Client: What surface does this binder cover on general odorant-binding protein 19a from Acalyptratae flies?

The target sequence: MKFHLLLVCVAISLGPIPQSEAGVTEEQMWSAGKLMRDVCLPKYPKVSVEVADNIRNGDIPNSKDTNCYINCILEMMQAIKKGKFQLESTLKQMDIMLPDSYKDEYRKGINLCKDSTVGLKNAPNCDPAHALLSCLKNNIKVFVFP

The starting 86-residue minibinder: DDDDDDDEELEKILKSKRKANGGLQQLKSDVKDGKISKKEFKRRKQEILLLLAEAAKSLDIDAGALFEMLLELQALIDSVKDMPDN

Predicted starting complex, target first:
């Protein structure tokens, strides 16, 4: 009995999270990104929070540990799978996760990077992830990364 | 991608999504009922996140559903931030 009343109240009073193509707030975007760090940083203990913050700000080093940290994040975003850039999935994810003001610039930059991992599928040290993120940083003016 | 989809791999991924959702709903209930410490909340939060990361491995899993579960989890994190540590 009480749980049915609570469910009704939650559905009515809190309102749903904006459906699909409604704009995501910047706070929601950064919150989701922080949770992805909570998955990936413990897996790569040589990547400090300071290094992760530098990557977020576009300072993208080229080392095995940092590249594989980036790969972990990109896999959670469904942007990369087995070293291969997932163009359509990435475009869909960006429409879901980004505020409306970011979407046009990101869509253009993502398309410019569609071939960034070609030939790198089996490269060592998570090279496809480094190549993809470096391309995105160079082609997206307002660069955001978890 | 172009590689074959292993039915066993997809089944493991779908199970991870179900476990993540079930864990999230139970965590939400326990927070509402005051039945959880901050330490236990943090442990279960991490477990749910790892299950969501596993679920994200298949492009058959809807990205919007995963994102909504992340936002719901963040709302729970915010709700327990002011709880006493003990």
């Amino acid at each position: 009995m009480k749980f049915h009343l609570l469910l009704v109240c939650v559905a009515i009073s809190l309102g749903p999270i904006p459906q699909s193509e409604a704009g995501v707030t910047e706070e929601q975007m950064w919150s989701a990104g922080k949770l992805m760090r909570d998955v990936c940083l413990p897996k790569y203990p040589k990547v400090s929070v300071e290094v992760a913050d530098n990557i977020r700000n576009g300072d993208i080093p080229n080392s095995k540990d940092t590249n594989c940290y980036i790969n972990c994040i990109l896999e959670m975003m469904q942007a990369i799978k087995k070293g291969k850039f997932q163009l359509e999935s990435t475009l869909k994810q960006m429409d879901i996760m980004l505020p409306d003001s970011y979407k046009d610039e990101y869509r253009k930059g993502i398309n410019l990077c569609k071939d960034s991992t070609v030939g790198l599928k089996n490269a060592p040290n998570c090279d496809p992830a480094h190549a993809l993120l470096s391309c995105l940083k160079n082609n997206i003016k307002v660069f955001v990364f978890p | 991608d172009d590689d074959d989809d292993d039915d066993e791999e997809l089944e493991k991924i779908l199970k991870s999504k179900r476990k993540a959702n079930g864990g999230l709903q139970q965590l939400k209930s326990d927070v509402k009922d005051g039945k959880i410490s901050k330490k236990e909340f943090k442990r279960r939060k991490q477990e749910i996140l790892l299950l969501l990361a596993e679920a994200a491995k298949s492009l058959d899993i809807d990205a919007g559903a995963l994102f909504e579960m992340l936002l719901e989890l963040q709302a729970l994190i915010d709700s327990v931030k002011d709880m006493p540590d003990n």

Consultant: A largely helical surface, where nonpolar side chains lie among polar and charged ones. The binder meets it with its second and third helices and the loop between them. Every structure and binding effect we discuss is computed, not measured.

Client: The binder's Leu70, in helix 3, rests on the target's Leu35. Tell me if valine in its place compromises binding.

Consultant: Yes, predicted binding is compromised, so leucine stays. Valine touches the target's Ala32 instead, and the binder's Phe67 loses its own contact there. Valine is probably too short to reach Leu35.

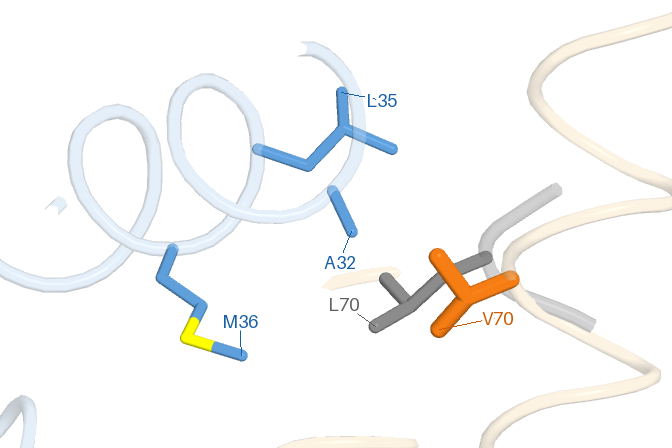
Valine (orange) in place of the binder's Leu70 (gray), with the target's Ala32, Leu35 and Met36 in blue. These views use one predicted model apiece and draw its polar contacts as dashes; a bond that most other predictions lack is treated as absent in the text.

Client: Does isoleucine in place of Lys32, with phenylalanine for Lys57 and histidine for Leu71, weaken binding? These sit in binder helices 1, 2 and 3, respectively. Lys32 has no lasting target contact, Lys57 grazes the target's Lys81, and Leu71 lies against its Gln28.

Consultant: Yes, predicted binding is far weaker, and all three are dropped. No reliable bound arrangement emerges, so contacts cannot tell us which mutation is responsible.

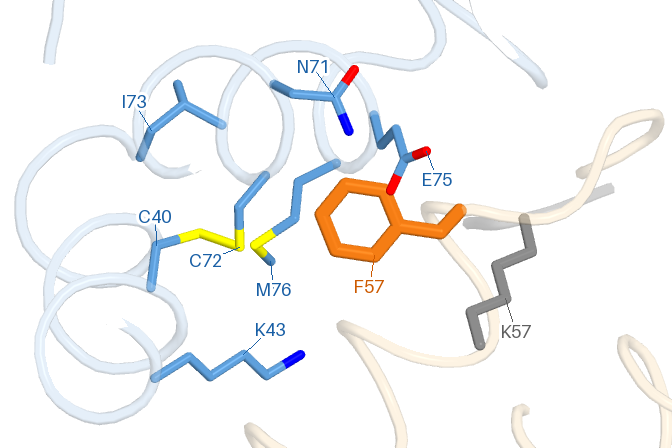
Phenylalanine in place of Lys57, overlaid on the earlier pose near the target's Lys43, Glu75 and Met76.

Client: In binder helix 3, Gly64 skims the target's Ile96, and Leu73 has no regular partner. How does arginine in place of Gly64, with isoleucine for Leu73, alter recognition of the target?

Consultant: Predicted recognition improves, making this the best design so far. Arg64 settles against the target's Ile96 and Ile73 against its Leu35, though the backbone of the binder's Ala56 loses a hydrogen bond to the target's Gln78. Added nonpolar contact, including arginine's hydrocarbon stem, may explain the gain, but neither mutation can take sole credit.

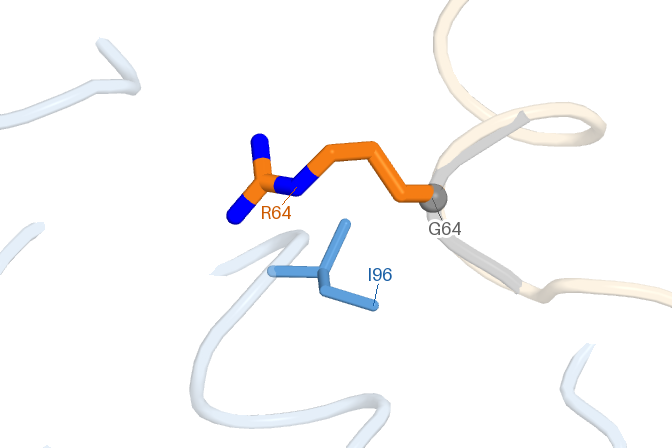
Arginine in place of Gly64, beside the target's Ile96.

Client: Phe67, in the same helix, contacts the target's Val24, Ala32, Ile96 and Met97. If we make it leucine, do we lose affinity?

Consultant: Yes, predicted affinity falls, so phenylalanine stays. Leucine keeps Ile96 and Met97 but misses Val24 and Ala32. The larger ring seems necessary to span this nonpolar patch.

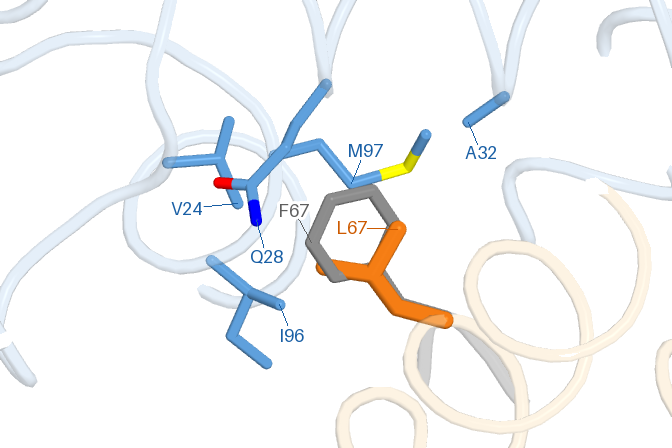
Leucine in place of Phe67, among the target's Val24, Gln28, Ala32, Ile96 and Met97.

Client: Also in helix 3, Ala63 brushes the target's Gln78, Lys92, Gln93 and Ile96, and Ile77 just reaches its Leu35. Tell me if asparagine in place of Ala63, with aspartate for Ile77, compromises binding.

Consultant: No, modelled binding is about the same, and neither is adopted. Asn63 hydrogen-bonds to the target's Ser89 and Gln93, while Asp77 remains marginal. Among other shifts, the binder's Lys45 loses its salt bridge to the target's Asp38, so gains and losses may cancel.

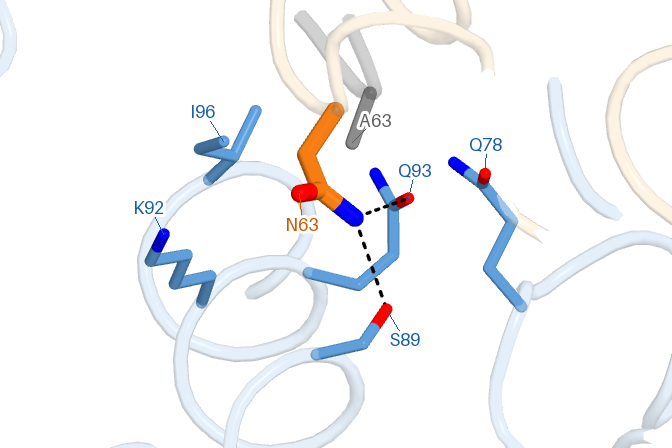
Asparagine in place of Ala63, with the target's Ser89, Lys92 and Gln93.

Client: Leu50, in binder helix 2, lightly touches the target's Val39 and Lys43, while Arg64 leans on its Ile96. Does aspartate in place of Leu50, with glycine back for Arg64, weaken binding?

Consultant: Yes, in the prediction it does, and both are discarded. Asp50 only grazes Val39, and Gly64 hardly reaches Ile96, although the binder's Asp62 gains a salt bridge with the target's Lys92. Lost packing could be the cost, as could a charge beside nonpolar Val39.

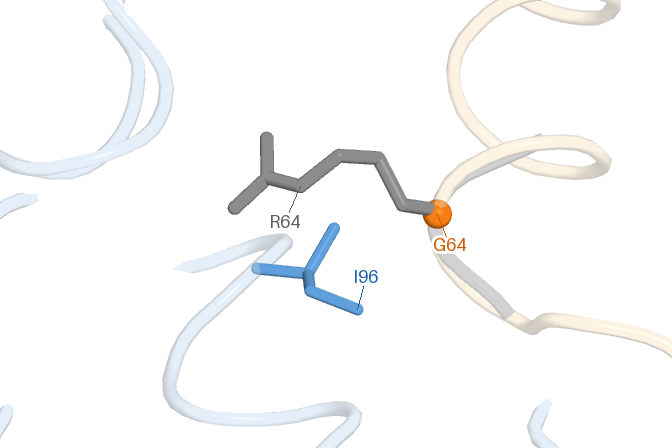
Glycine in place of Arg64, next to the target's Ile96.

Client: How does glycine in place of the binder's Ala63, with its faint contacts around the target's Gln93, alter recognition?

Consultant: Computed recognition improves, and glycine is carried forward. Its backbone hydrogen-bonds to Gln93, perhaps because removing the methyl group lets helix 3 approach more closely. Asparagine also makes that bond, without a net gain in its paired round, so the bond alone may not explain this.

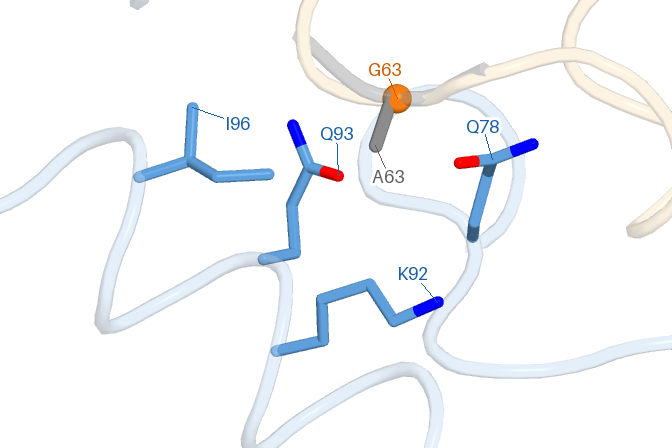
Glycine in place of Ala63, near the target's Gln78, Lys92, Gln93 and Ile96.

Client: Asp5, in the binder's opening loop, has no stable target contact. If we make it leucine, do we lose affinity?

Consultant: No, predicted affinity holds about level, and aspartate stays. Leucine merely brushes the target's Lys81, probably too lightly to matter.

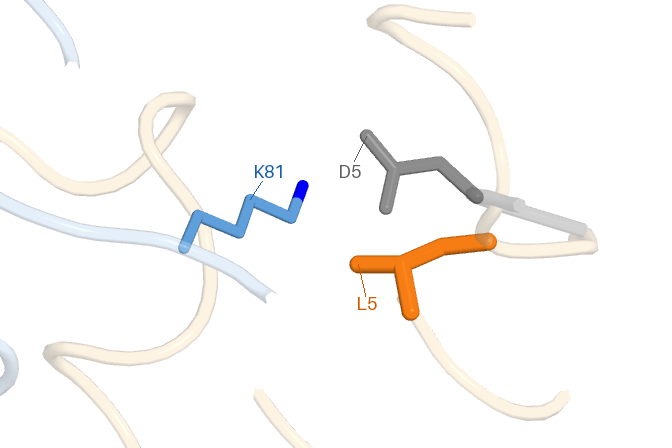
Leucine in place of Asp5, with the target's Lys81.

Client: Leu49, in binder helix 2, covers the target's Leu35 and Val39, and Ile73 meets Leu35 from helix 3. Tell me if phenylalanine in place of Leu49, with alanine for Ile73, compromises binding.

Consultant: Yes, modelled binding suffers, so neither is kept. Both retain those partners, and Phe49 adds the target's Asp38. Despite gains around the connecting loop, the binder's Lys45 and Gln46 lose their bonds to Asp38, and its Ala53 leaves the target's Met76. The ring may crowd helix 2, though the smaller alanine could also contribute.

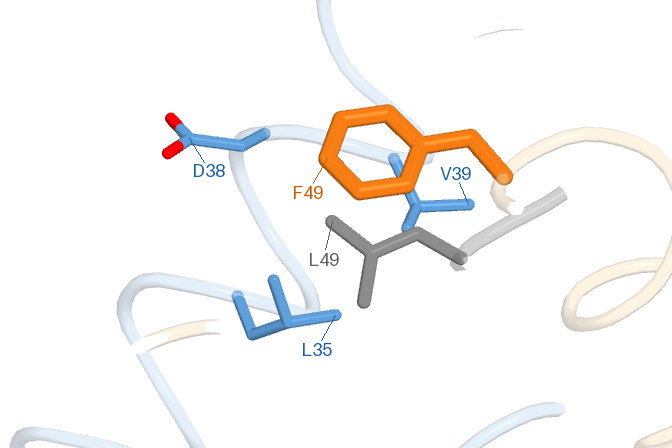
Phenylalanine in place of Leu49, by the target's Leu35, Asp38 and Val39.

Client: Asp4, in the binder's opening loop, makes no consistent target contact. Does asparagine in its place weaken binding?

Consultant: No, predicted binding looks unaffected, and the mutation is left out. Asparagine finds no partner either, so this charge seems to matter little.

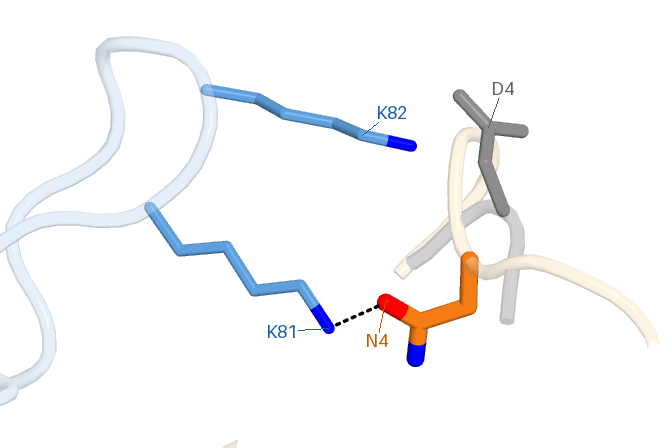
Asparagine in place of Asp4, with the target's Lys81 and Lys82.

Client: Glu9, in binder helix 1, forms a salt bridge with the target's Lys82. In helix 2, Leu49 covers the target's Leu35 and Val39, and Ala56 its Met76. How do serine in place of Glu9, arginine for Leu49 and leucine for Ala56 alter recognition?

Consultant: Predicted recognition worsens, and the set is dropped. The binder shifts, with Ser9 and Leu56 both disengaged. Arg49 forms a salt bridge with the target's Asp38 but approaches its positively charged Lys34. Repulsion, extra bulk at position 56 or lost salt bridges could each contribute.

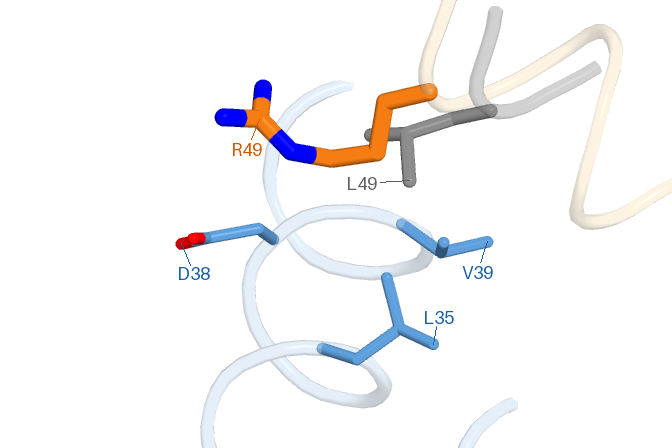
Arginine in place of Leu49, with the old binder overlaid on the new pose by the target's Leu35, Asp38 and Val39.

Client: In binder helix 3, Gly63 bonds to the target's Gln93, Arg64 lies on its Ile96, and Glu68 has no steady partner. If we put alanine in place of both Gly63 and Arg64, and glutamine for Glu68, do we lose affinity?

Consultant: Yes, expected affinity falls, so none is retained. Ala63 loses the backbone hydrogen bond, Ala64 still touches Ile96, and Gln68 stays unengaged. This fits the earlier preference for glycine at 63, although this round doesn't isolate it.

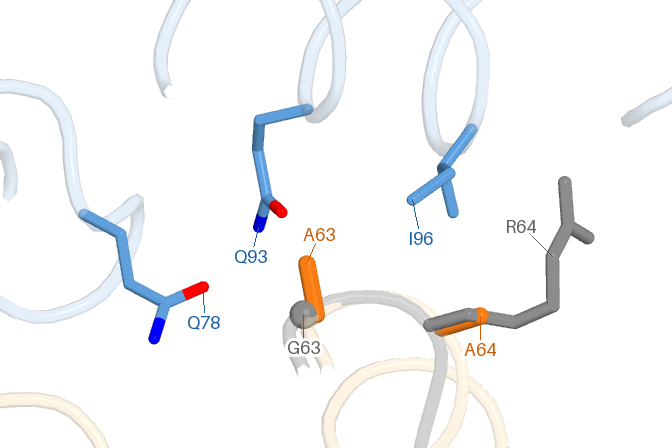
Alanines in place of Gly63 and Arg64, near the target's Gln78, Gln93 and Ile96.

Client: Lys45, in binder helix 2, pairs with the target's Asp38. In the connecting loop, Ser58's backbone bonds to the target's Gln78, which Asp62 grazes. Tell me if histidines in place of Lys45 and Asp62, with tyrosine for Ser58, compromise binding.

Consultant: Yes, predicted binding is severely compromised, and all are rejected. The binder has no dependable placement, so the cause remains unresolved.

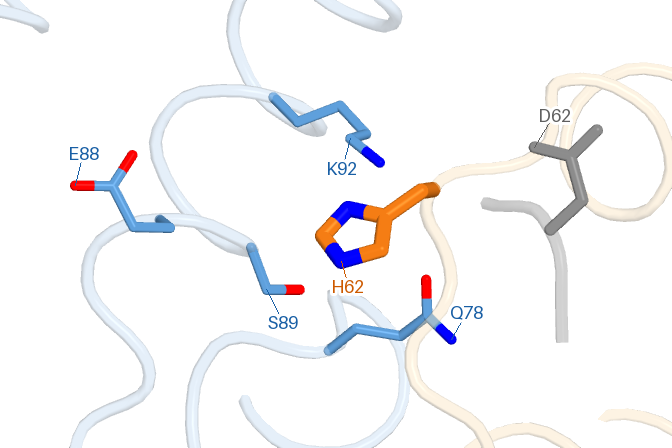
Histidine in place of Asp62, overlaid on the earlier pose with the target's Gln78, Glu88, Ser89 and Lys92.

Client: The binder's Leu49 touches the target's Leu35 and Val39. In helix 3, Leu70 now meets the target's Ala32, Leu35 and Met36, and Gln74 its Ser31. Do phenylalanines in place of both leucines, with lysine for Gln74, weaken binding?

Consultant: Yes, by a large predicted margin, so none stays. Phe49 and Lys74 keep the same partners, but Phe70 trades Ala32 and Met36 for the target's Met76. The bonds to the target's Asp38 and Gln93 disappear. The two rings may wedge the surfaces apart, though the lysine cannot be excluded.

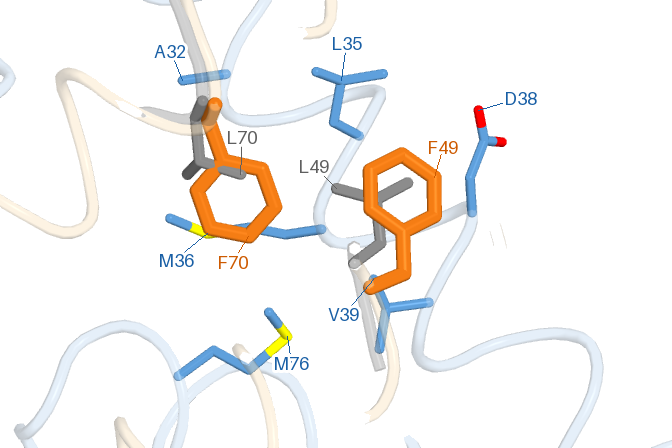
Phenylalanines in place of Leu70 and Leu49, with the target's Ala32, Leu35, Met36, Val39 and Met76.

Client: Lys17, in binder helix 1, has no lasting target contact. In helix 2, Gln46 hydrogen-bonds to the backbone of the target's Asp38, and Ala56 rests on its Met76. How do phenylalanine in place of Lys17, methionine for Gln46 and serine for Ala56 alter recognition?

Consultant: Modelled recognition improves, and all three join the best design so far. Ser56 keeps Met76 and adds a hydrogen bond to the backbone of the target's Glu75. Met46 lies against Asp38, while Phe17 stays unengaged. The binder's Leu66 gains contact with the target's Gln78, and the binder's Lys45 loses its salt bridge. Serine's compact hydroxyl and methionine's flexible chain plausibly help, but their shares are unknown.

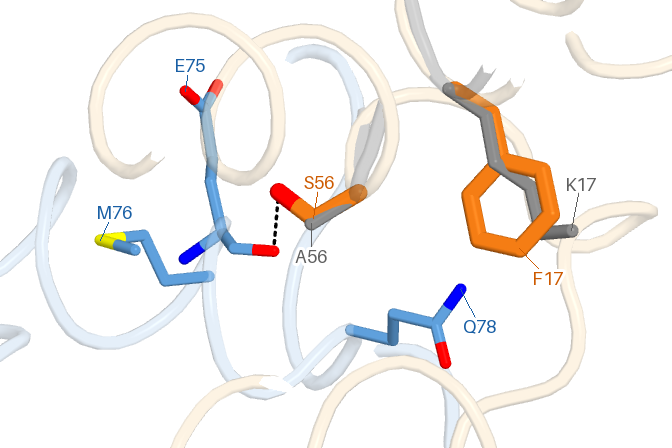
Serine in place of Ala56 and phenylalanine in place of Lys17, with the target's Glu75, Met76 and Gln78.

Client: Leu59, in the connecting loop, contacts the target's Gln78, Gln86 and Ser89, while Asp82, in the binder's tail, has no regular partner. If we put proline in place of Leu59 and glycine for Asp82, do we lose affinity?

Consultant: No, predicted affinity is roughly kept, though neither is adopted. Proline only skims that surface, and Gly82 remains free. Leucine's packing here may contribute little.

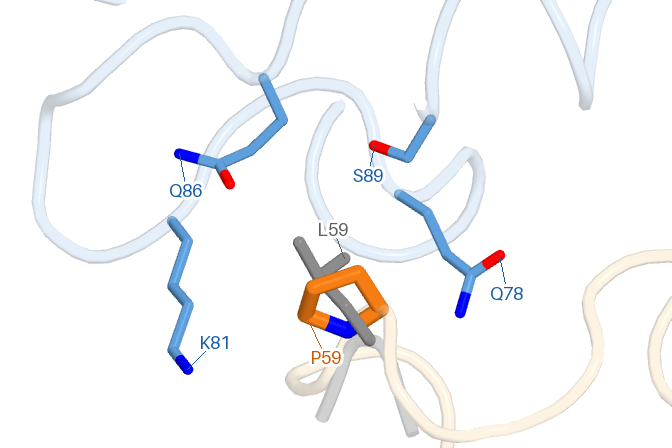
Proline in place of Leu59, beside the target's Gln78, Lys81, Gln86 and Ser89.

Client: Asp60, also in the binder's connecting loop, lacks a stable target contact. Does glutamate in its place weaken binding?

Consultant: No, computed binding looks unaffected, and aspartate stays. Glutamate keeps the charge and finds no partner, which likely explains it.

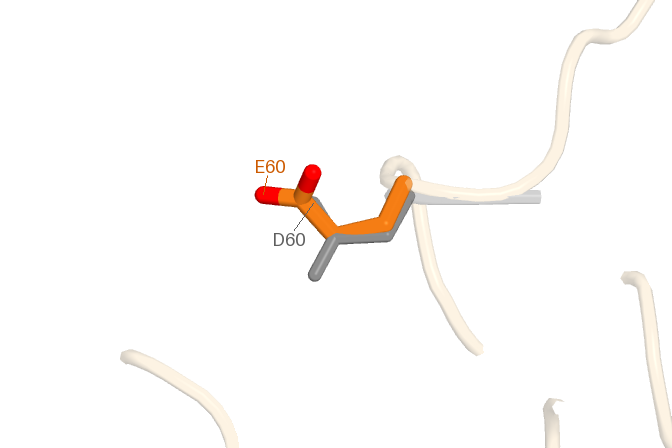
Glutamate in place of Asp60, with no target residue close enough to show.

Client: Leu52, in binder helix 2, doesn't consistently touch the target. How does isoleucine in its place alter recognition?

Consultant: Predicted recognition is essentially unchanged, so leucine remains. Isoleucine just reaches the target's Met76, while the binder's Leu66 loses contact with the target's Gln78. Both effects appear minor.

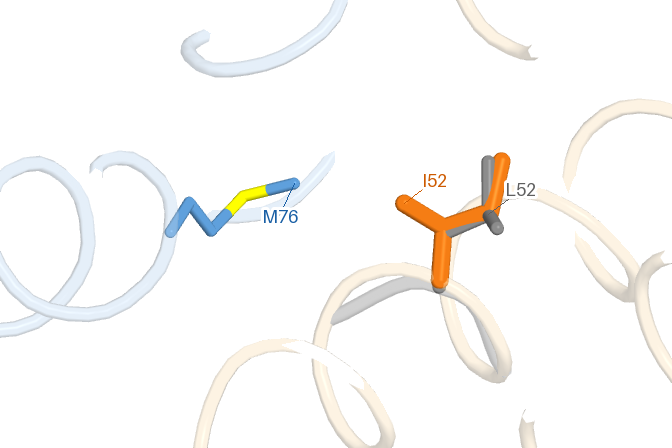
Isoleucine in place of Leu52, near the target's Met76.

Client: Which design comes out best overall?

Consultant: The one carrying Phe17, Met46, Ser56, Gly63, Arg64 and Ile73. It is predicted to bind far better than the start, with a confidently modelled interface.

Its sequence: DDDDDDDEELEKILKSFRKANGGLQQLKSDVKDGKISKKEFKRRKMEILLLLAEASKSLDIDGRALFEMLLEIQALIDSVKDMPDN

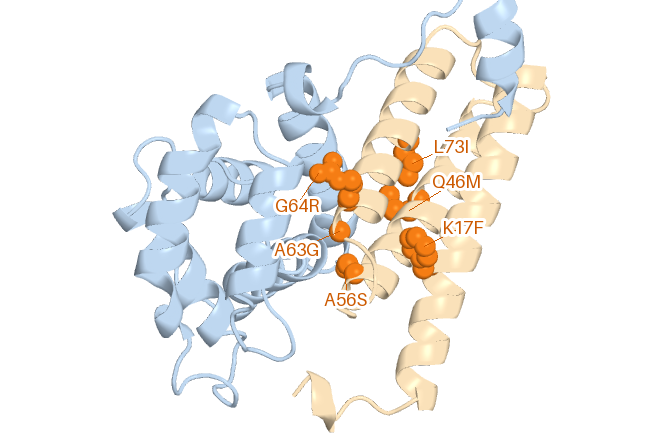
The whole final complex, with the target pale blue, the binder pale orange and side chains that differ from the start as orange spheres.

Client: So what does this target want from a binder?

Consultant: The predictions favor nonpolar side chains of well-matched size. Phenylalanine at binder position 67 spans the target's Val24, Ala32, Ile96 and Met97, while leucines at 49 and 70 and isoleucine at 73 surround its Leu35. Glycine at 63 suits a close approach to the target's Gln93, and the loop backbone at 58 and 61 bonds to its Gln78. Arginine at 64, methionine at 46 and serine at 56 are also favored, though only as parts of combined mutations.

They argue against shrinking the binder's Phe67 or Leu70 and, less certainly because other mutations accompany them, against rings at 49 and 70, arginine at 49 or leucine at 56. Changes at positions 4, 5, 52 and 60 make little predicted difference, and the Lys45 salt bridge looks dispensable. Above all, they favor a snug fit around the target's Leu35, Met76 and Ile96.